# Nanobody side chains at the surface of a GIY-YIG protein

The target is a GIY-YIG domain-containing protein, or possibly one domain of it. The binder, a nanobody, faces a site made up of a strand, neighbouring helices and short loops.

Target sequence: MTAAVYMLRCADGSYYVGSTSAEDRERRLLEHQSGAYRGYTYSRRPVELVWSEEFDRLTDAYAAEHQIKGWSRAKKEALIRGDWAAIRELAKRR

Starting nanobody: QVQLVETGGGLVQPGGSLRLSCTASGFDFEYSPMNWVRQAPGKGLEWLSSITASGDETLYADSVKGRFTISRDNAKNTLYLQMNSLQPDDTAVYFCAKIYIGLFENAGLYWGQGTQVTVSS

All structures and binding outcomes here come from prediction, not measurement. Numbering is sequential along each chain and follows no antibody scheme. Each round makes replacements in the template, the best binder so far, and is compared with it.

## Contacts across the three CDR loops

Round 1. Binder Leu59 rests against target Arg81 and Asp83, and binder Leu109 against target Trp84. Is changing leucine 59 to isoleucine and leucine 109 to glycine favourable for binding?

Result: No, it is predicted to be unfavourable, and no reliable complex emerges. Glycine may leave the tryptophan uncovered, though either replacement could be responsible.

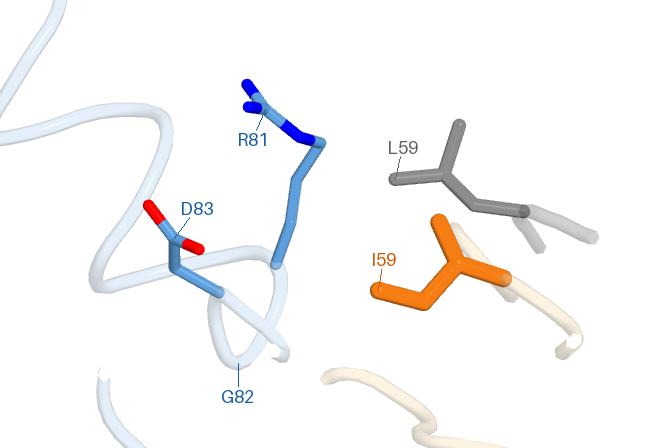
Leucine 59 to isoleucine near target Arg81, Gly82 and Asp83, with the old side chain gray, the new one orange and target residues blue. Dashes in these pictures mark polar contacts in a single prediction; the discussion ignores those that don't recur across predictions.

Round 2. Binder Ile101 contacts target Trp71, while binder Leu103 grazes target Ala63. Is isoleucine 101 to tyrosine with leucine 103 to tryptophan worth pursuing?

Result: No, it is expected to bind worse. Its placement is uncertain, but two large rings may crowd this part of CDR3.

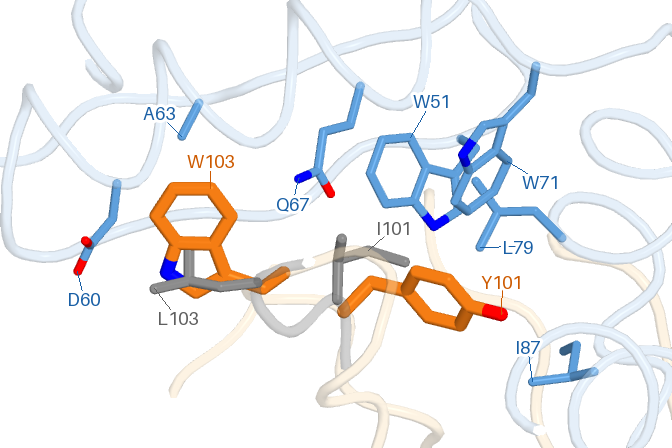
Isoleucine 101 to tyrosine and leucine 103 to tryptophan, with target residues including Trp51, Ala63 and Trp71.

Round 3. Binder Ser50 touches target Gly82 and hydrogen-bonds to its backbone, while binder Leu109 covers target Trp84. Is serine 50 to arginine with leucine 109 to tryptophan a gain, a loss or neutral?

Result: A predicted loss, with no dependable binding geometry. Both side chains grow considerably, and the close approach to the target loop may not accommodate that.

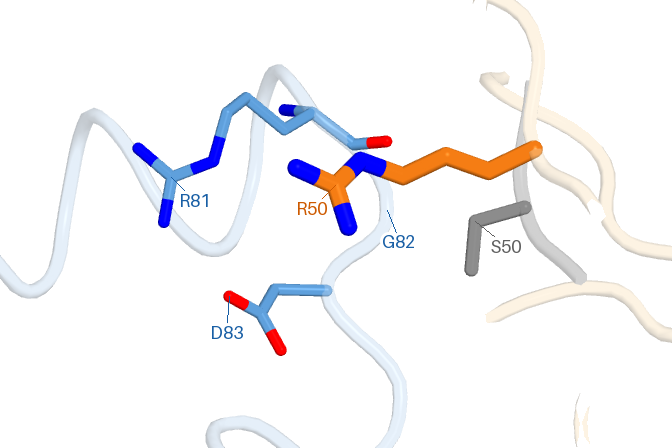
Serine 50 to arginine beside target Arg81, Gly82 and Asp83.

Round 4. Binder Tyr31 lies against target Arg25, Leu49 and Ser52 and hydrogen-bonds to Glu26. Binder Asn35 bonds to the target's Gly82 backbone, and binder Leu59 meets target Arg81 and Asp83. Do tyrosine 31 to tryptophan, asparagine 35 to lysine and leucine 59 to isoleucine make a weaker binder?

Result: Yes, weaker in the prediction, with no settled arrangement. Disrupted hydrogen bonds are plausible, but the three effects cannot be separated.

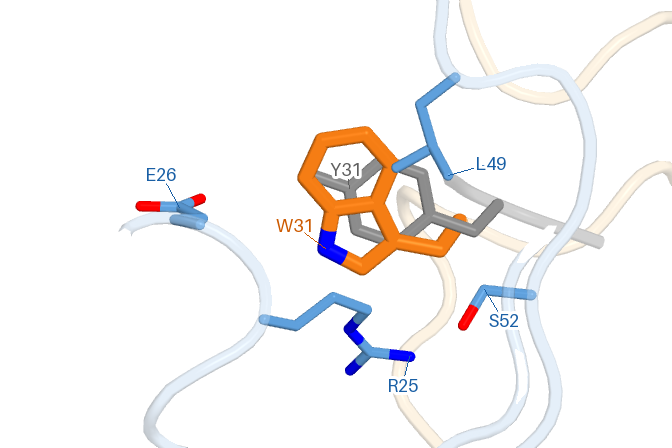
Tyrosine 31 to tryptophan among target Arg25, Glu26, Leu49 and Ser52.

## The rim near target Lys75 and Ile80

Round 5. Binder Glu105 forms a salt bridge with target Lys75. How does binding shift, if at all, with glutamate 105 to leucine?

Result: Predicted binding doesn't shift appreciably, so the template stays. Leucine lies against target Gln67 and bonds to it through its backbone. These contacts may offset the lost bridge, or the bridge may contribute little.

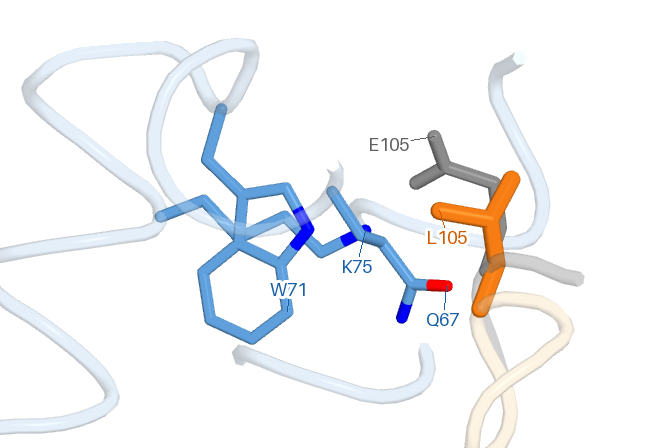
Glutamate 105 to leucine near target Gln67, Trp71 and Lys75.

Round 6. Binder Thr52 only brushes target Ile80 and Arg81. Tighter or looser binding after threonine 52 to valine?

Result: Neither, really, as modelled, and threonine stays. Valine exchanges a hydroxyl for a methyl and settles against target Ile80, apparently too small an addition to matter.

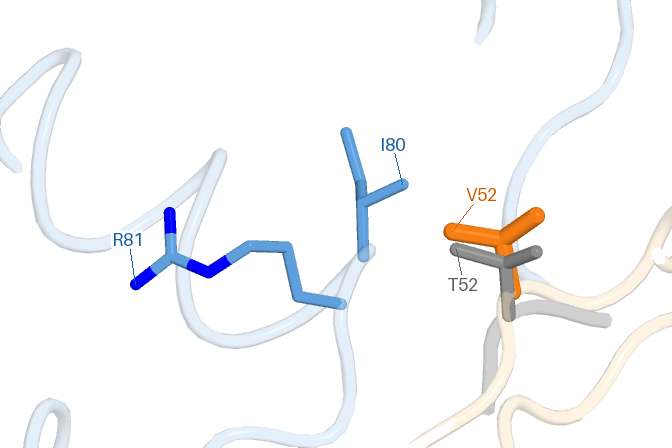
Threonine 52 to valine beside target Ile80 and Arg81.

## Around target Gly82

Round 7. Binder Pro33 nestles against target Trp51, Ile80 and Gly82, and binder Ala107 skims target Trp84 and Ile87. Is proline 33 to serine with alanine 107 to glycine a favourable change?

Result: No, it is computed to be unfavourable, and the binder finds no clear position. Both replacements remove nonpolar surface and add flexibility, which may loosen the fit.

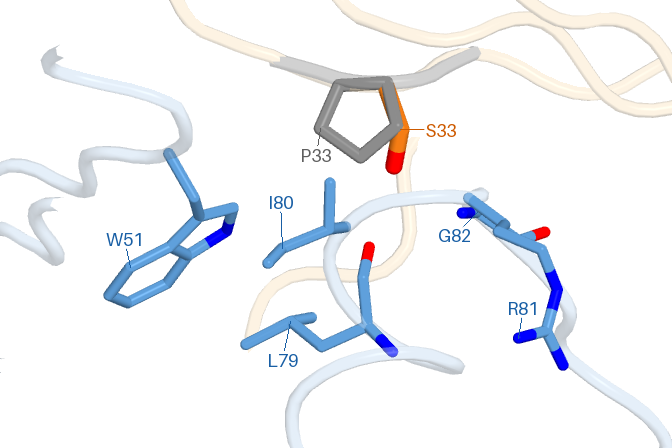
Proline 33 to serine, overlaid on the template's pose, near target Trp51, Ile80 and Gly82.

Round 8. Binder Leu59 meets target Arg81 and Asp83, and binder Ile99 sits against target Gly82, Trp84 and Ile87. Is leucine 59 to tyrosine with isoleucine 99 to arginine worth pursuing?

Result: No, predicted binding is worse, with no trustworthy pose. Burying arginine's charge in a nonpolar patch is a likely cost, although the tyrosine may contribute.

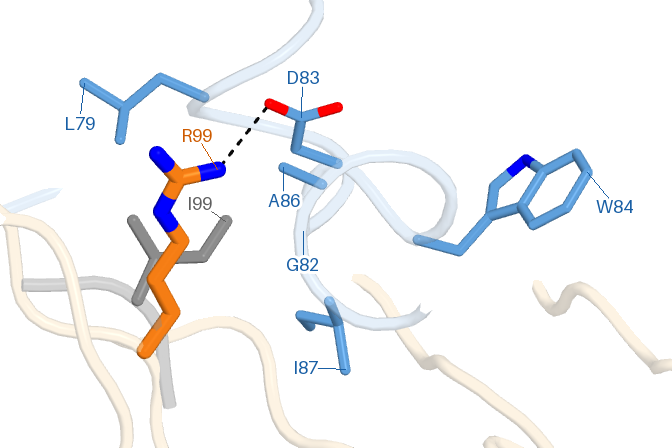
Isoleucine 99 to arginine near target Leu79, Gly82, Trp84 and Ile87.

## Between target Glu26 and Ser52

Round 9. Binder Tyr31 spans target Arg25, Glu26, Leu49 and Ser52, while binder Leu59 touches target Arg81 and Asp83. Is tyrosine 31 to leucine with leucine 59 to tryptophan a gain, a loss or neutral?

Result: A modelled loss, with the new contacts unresolved. Leucine cannot supply tyrosine's hydrogen bond to target Glu26, and the bulkier residue 59 may also interfere.

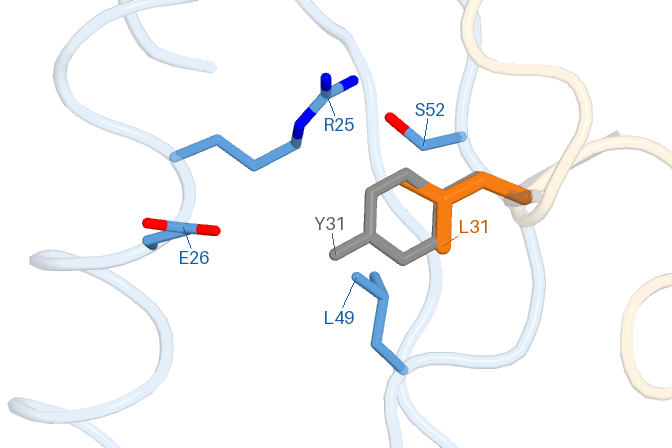
Tyrosine 31 to leucine among target Arg25, Glu26, Leu49 and Ser52.

Round 10. Besides those side-chain contacts, binder Tyr31 pairs backbone to backbone with target Ser52. Does tyrosine 31 to aspartate alone weaken binding?

Result: Yes, binding is predicted to weaken, and no convincing complex forms. Aspartate removes the ring and may repel target Glu26. Rounds 4 and 9 are also consistent with a preference for tyrosine's shape and hydroxyl.

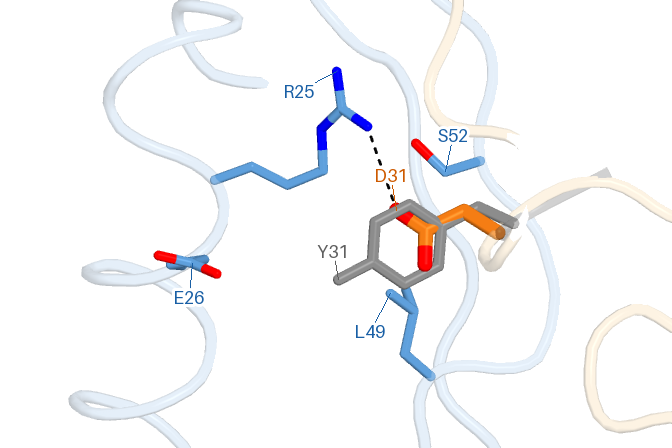
Tyrosine 31 to aspartate among target Arg25, Glu26, Leu49 and Ser52.

## The flanks at target Trp84 and Arg25

Round 11. Binder Leu103 lightly touches target Ala63, and binder Leu109 rests on target Trp84. How does binding shift with leucine 103 to isoleucine and leucine 109 to glutamate?

Result: Predicted binding shifts upward, and this variant becomes the template. Ile103 contacts target Asp60, while Glu109 keeps the contact with target Trp84 and forms a salt bridge with Arg88. Binder Asn35 and Val37 also reach Trp84, although binder Ile99 leaves target Gly82 and binder Asp56 nears the like-charged target Glu48. Either replacement could explain the benefit.

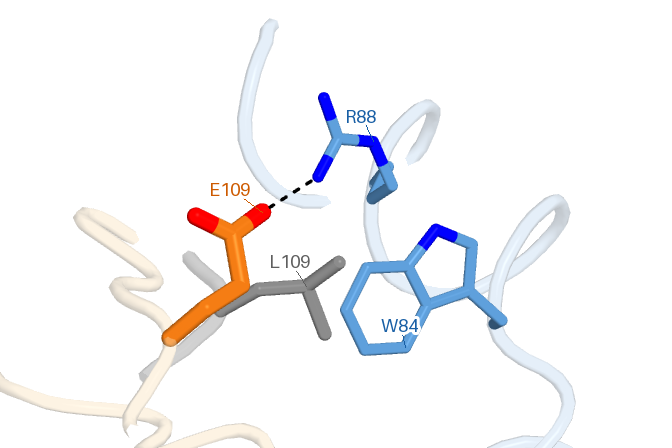
Leucine 109 to glutamate beside target Trp84 and Arg88.

Round 12. Binder Asp28 makes a salt bridge with target Arg25, binder Pro33 meets target Trp51, Ile80 and Gly82, and the binder's Phe104 backbone bonds to target Gln67. Tighter or looser after aspartate 28 to glutamate, proline 33 to methionine and phenylalanine 104 to isoleucine?

Result: Far looser, by prediction, with no well-defined pose. Losing the compact proline is a suspect, as in round 7, but neither round isolates it.

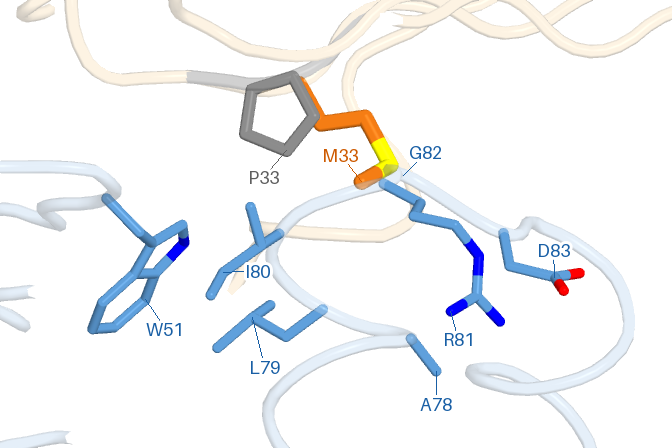
Proline 33 to methionine, overlaid on the template's pose, near target Trp51, Ile80 and Gly82.

Round 13. Binder Asp28 pairs with target Arg25 but lies near the negative Glu54. Binder Gly102 grazes target Glu53, Phe55 and Gln67, and binder Asn106 has no steady partner. Is changing aspartate 28 to threonine, glycine 102 to isoleucine and asparagine 106 to glycine favourable?

Result: Yes, it is predicted to be favourable, and all three enter the template. Thr28 hydrogen-bonds to target Arg25 and Glu54, plausibly relieving charge repulsion. Ile102 and Gly106 make only glancing contacts, while binder Ile101 gains target Glu53 and loses Leu79. The credit belongs to the set.

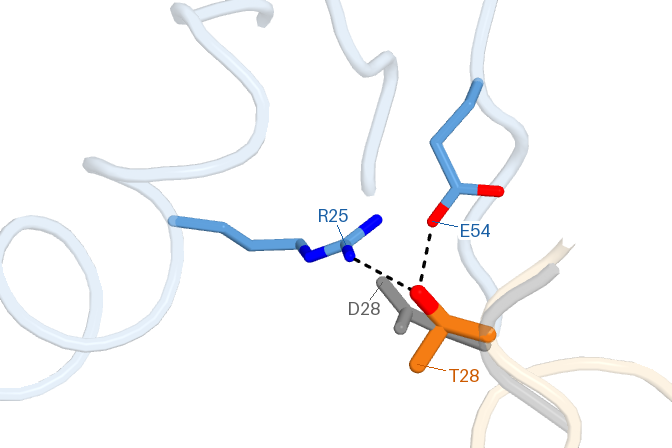
Aspartate 28 to threonine beside target Arg25 and Glu54.

Round 14. Binder Glu109 now lies on target Trp84 without a steady bridge to Arg88. Is glutamate 109 to leucine, the starting residue, worth pursuing?

Result: Yes, it is expected to bind far better and becomes the template. Leucine also covers Trp84, probably suiting the ring better than an unpaired charge. Binder Ser50 bonds to the target's Arg81 backbone, binder Ile99 regains target Gly82, and the binder's Gly106 backbone bonds to target Gln67. Binder Asn35, Val37 and Trp47 lose contact with Trp84. This hints that Ile103 drove round 11, though the surrounding sequence has since changed.

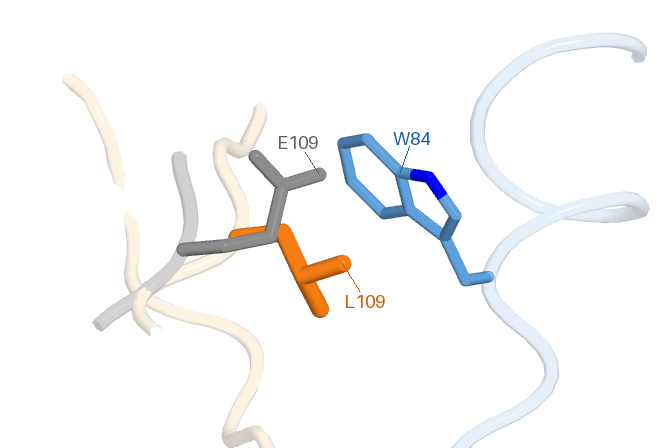
Glutamate 109 to leucine against target Trp84.

## CDR3 along the target's Gln67 helix

Round 15. Binder Ile51 just reaches target Arg81. Binder Ile101 fits among target Trp51, Glu53, Ile68 and Trp71, its backbone bonding to Glu53. Is isoleucine 51 to tyrosine with isoleucine 101 to serine a gain, a loss or neutral?

Result: A large predicted loss, without a credible pose. Serine probably underfills the largely hydrophobic pocket, though tyrosine could also disturb CDR2.

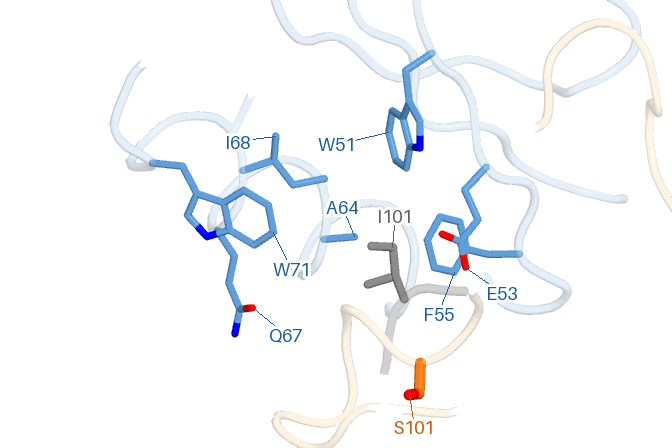
Isoleucine 101 to serine among target Trp51, Glu53, Ile68 and Trp71.

Round 16. Binder Ile101 occupies that same pocket. Does isoleucine 101 to methionine alone make a weaker binder?

Result: Yes, far weaker as computed. Methionine keeps the contacts and adds target Phe55, but binder Ile102 loses its backbone bond to target Gln67, and binder Ile103 and Phe104 leave target Phe55 and Ala63, respectively. The longer side chain may displace its neighbours.

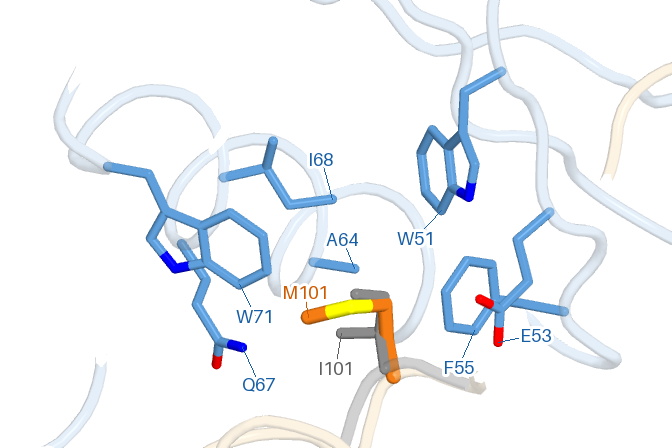
Isoleucine 101 to methionine among target Trp51, Phe55, Ile68 and Trp71.

Round 17. The backbone of binder Gly106 hydrogen-bonds to target Gln67. How does binding shift with glycine 106 to proline?

Result: Modelled binding shifts downward. Proline touches target Ala91, but the Gln67 bond disappears, and binder Ile103 and Phe104 again leave target Phe55 and Ala63. Proline's restricted backbone, which lacks an amide hydrogen, may reshape the loop.

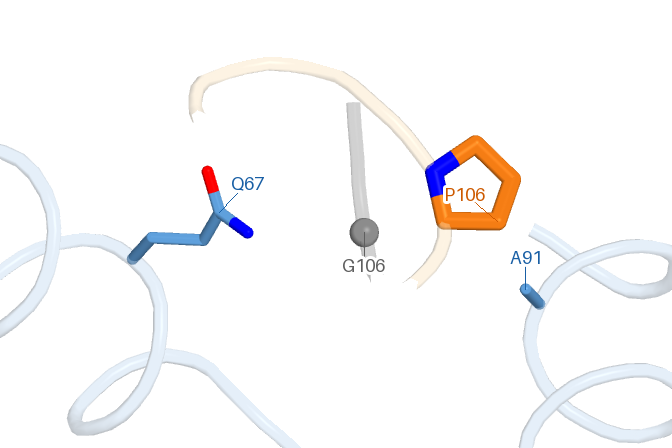
Glycine 106 to proline near target Gln67 and Ala91.

## The whole interface

The best design is the round 14 template, predicted to bind far better than the start. It carries aspartate 28 to threonine, glycine 102 to isoleucine, leucine 103 to isoleucine and asparagine 106 to glycine.

Final nanobody: QVQLVETGGGLVQPGGSLRLSCTASGFTFEYSPMNWVRQAPGKGLEWLSSITASGDETLYADSVKGRFTISRDNAKNTLYLQMNSLQPDDTAVYFCAKIYIIIFEGAGLYWGQGTQVTVSS

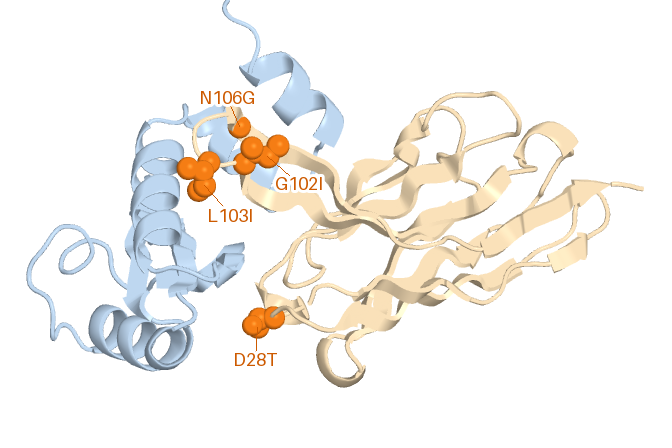
The final complex, with the target pale blue, the binder pale orange and side chains that differ from the start as orange spheres.

The predictions favour a binder with closely fitted aliphatic side chains in CDR3: Ile101 between target Trp51 and Trp71, Ile99 and Leu109 on target Trp84, and Ile103 against target Phe55, Ala63 and Ala64. The binder's backbone at 102, 104 and 106 holds target Gln67, with glycine preferred to proline at 106.

In CDR1, they favour Tyr31 and, on evidence from combined replacements, a compact Pro33 and a neutral hydrogen-bonding residue at 28. In CDR2, the small Ser50 and nonpolar Leu59 appear to suit the target's Arg81 to Asp83 stretch. The predictions argue against unpaired charge on the nonpolar patches, extra bulk at close contacts, and replacements that add one contact while pulling the rest of CDR3 out of place.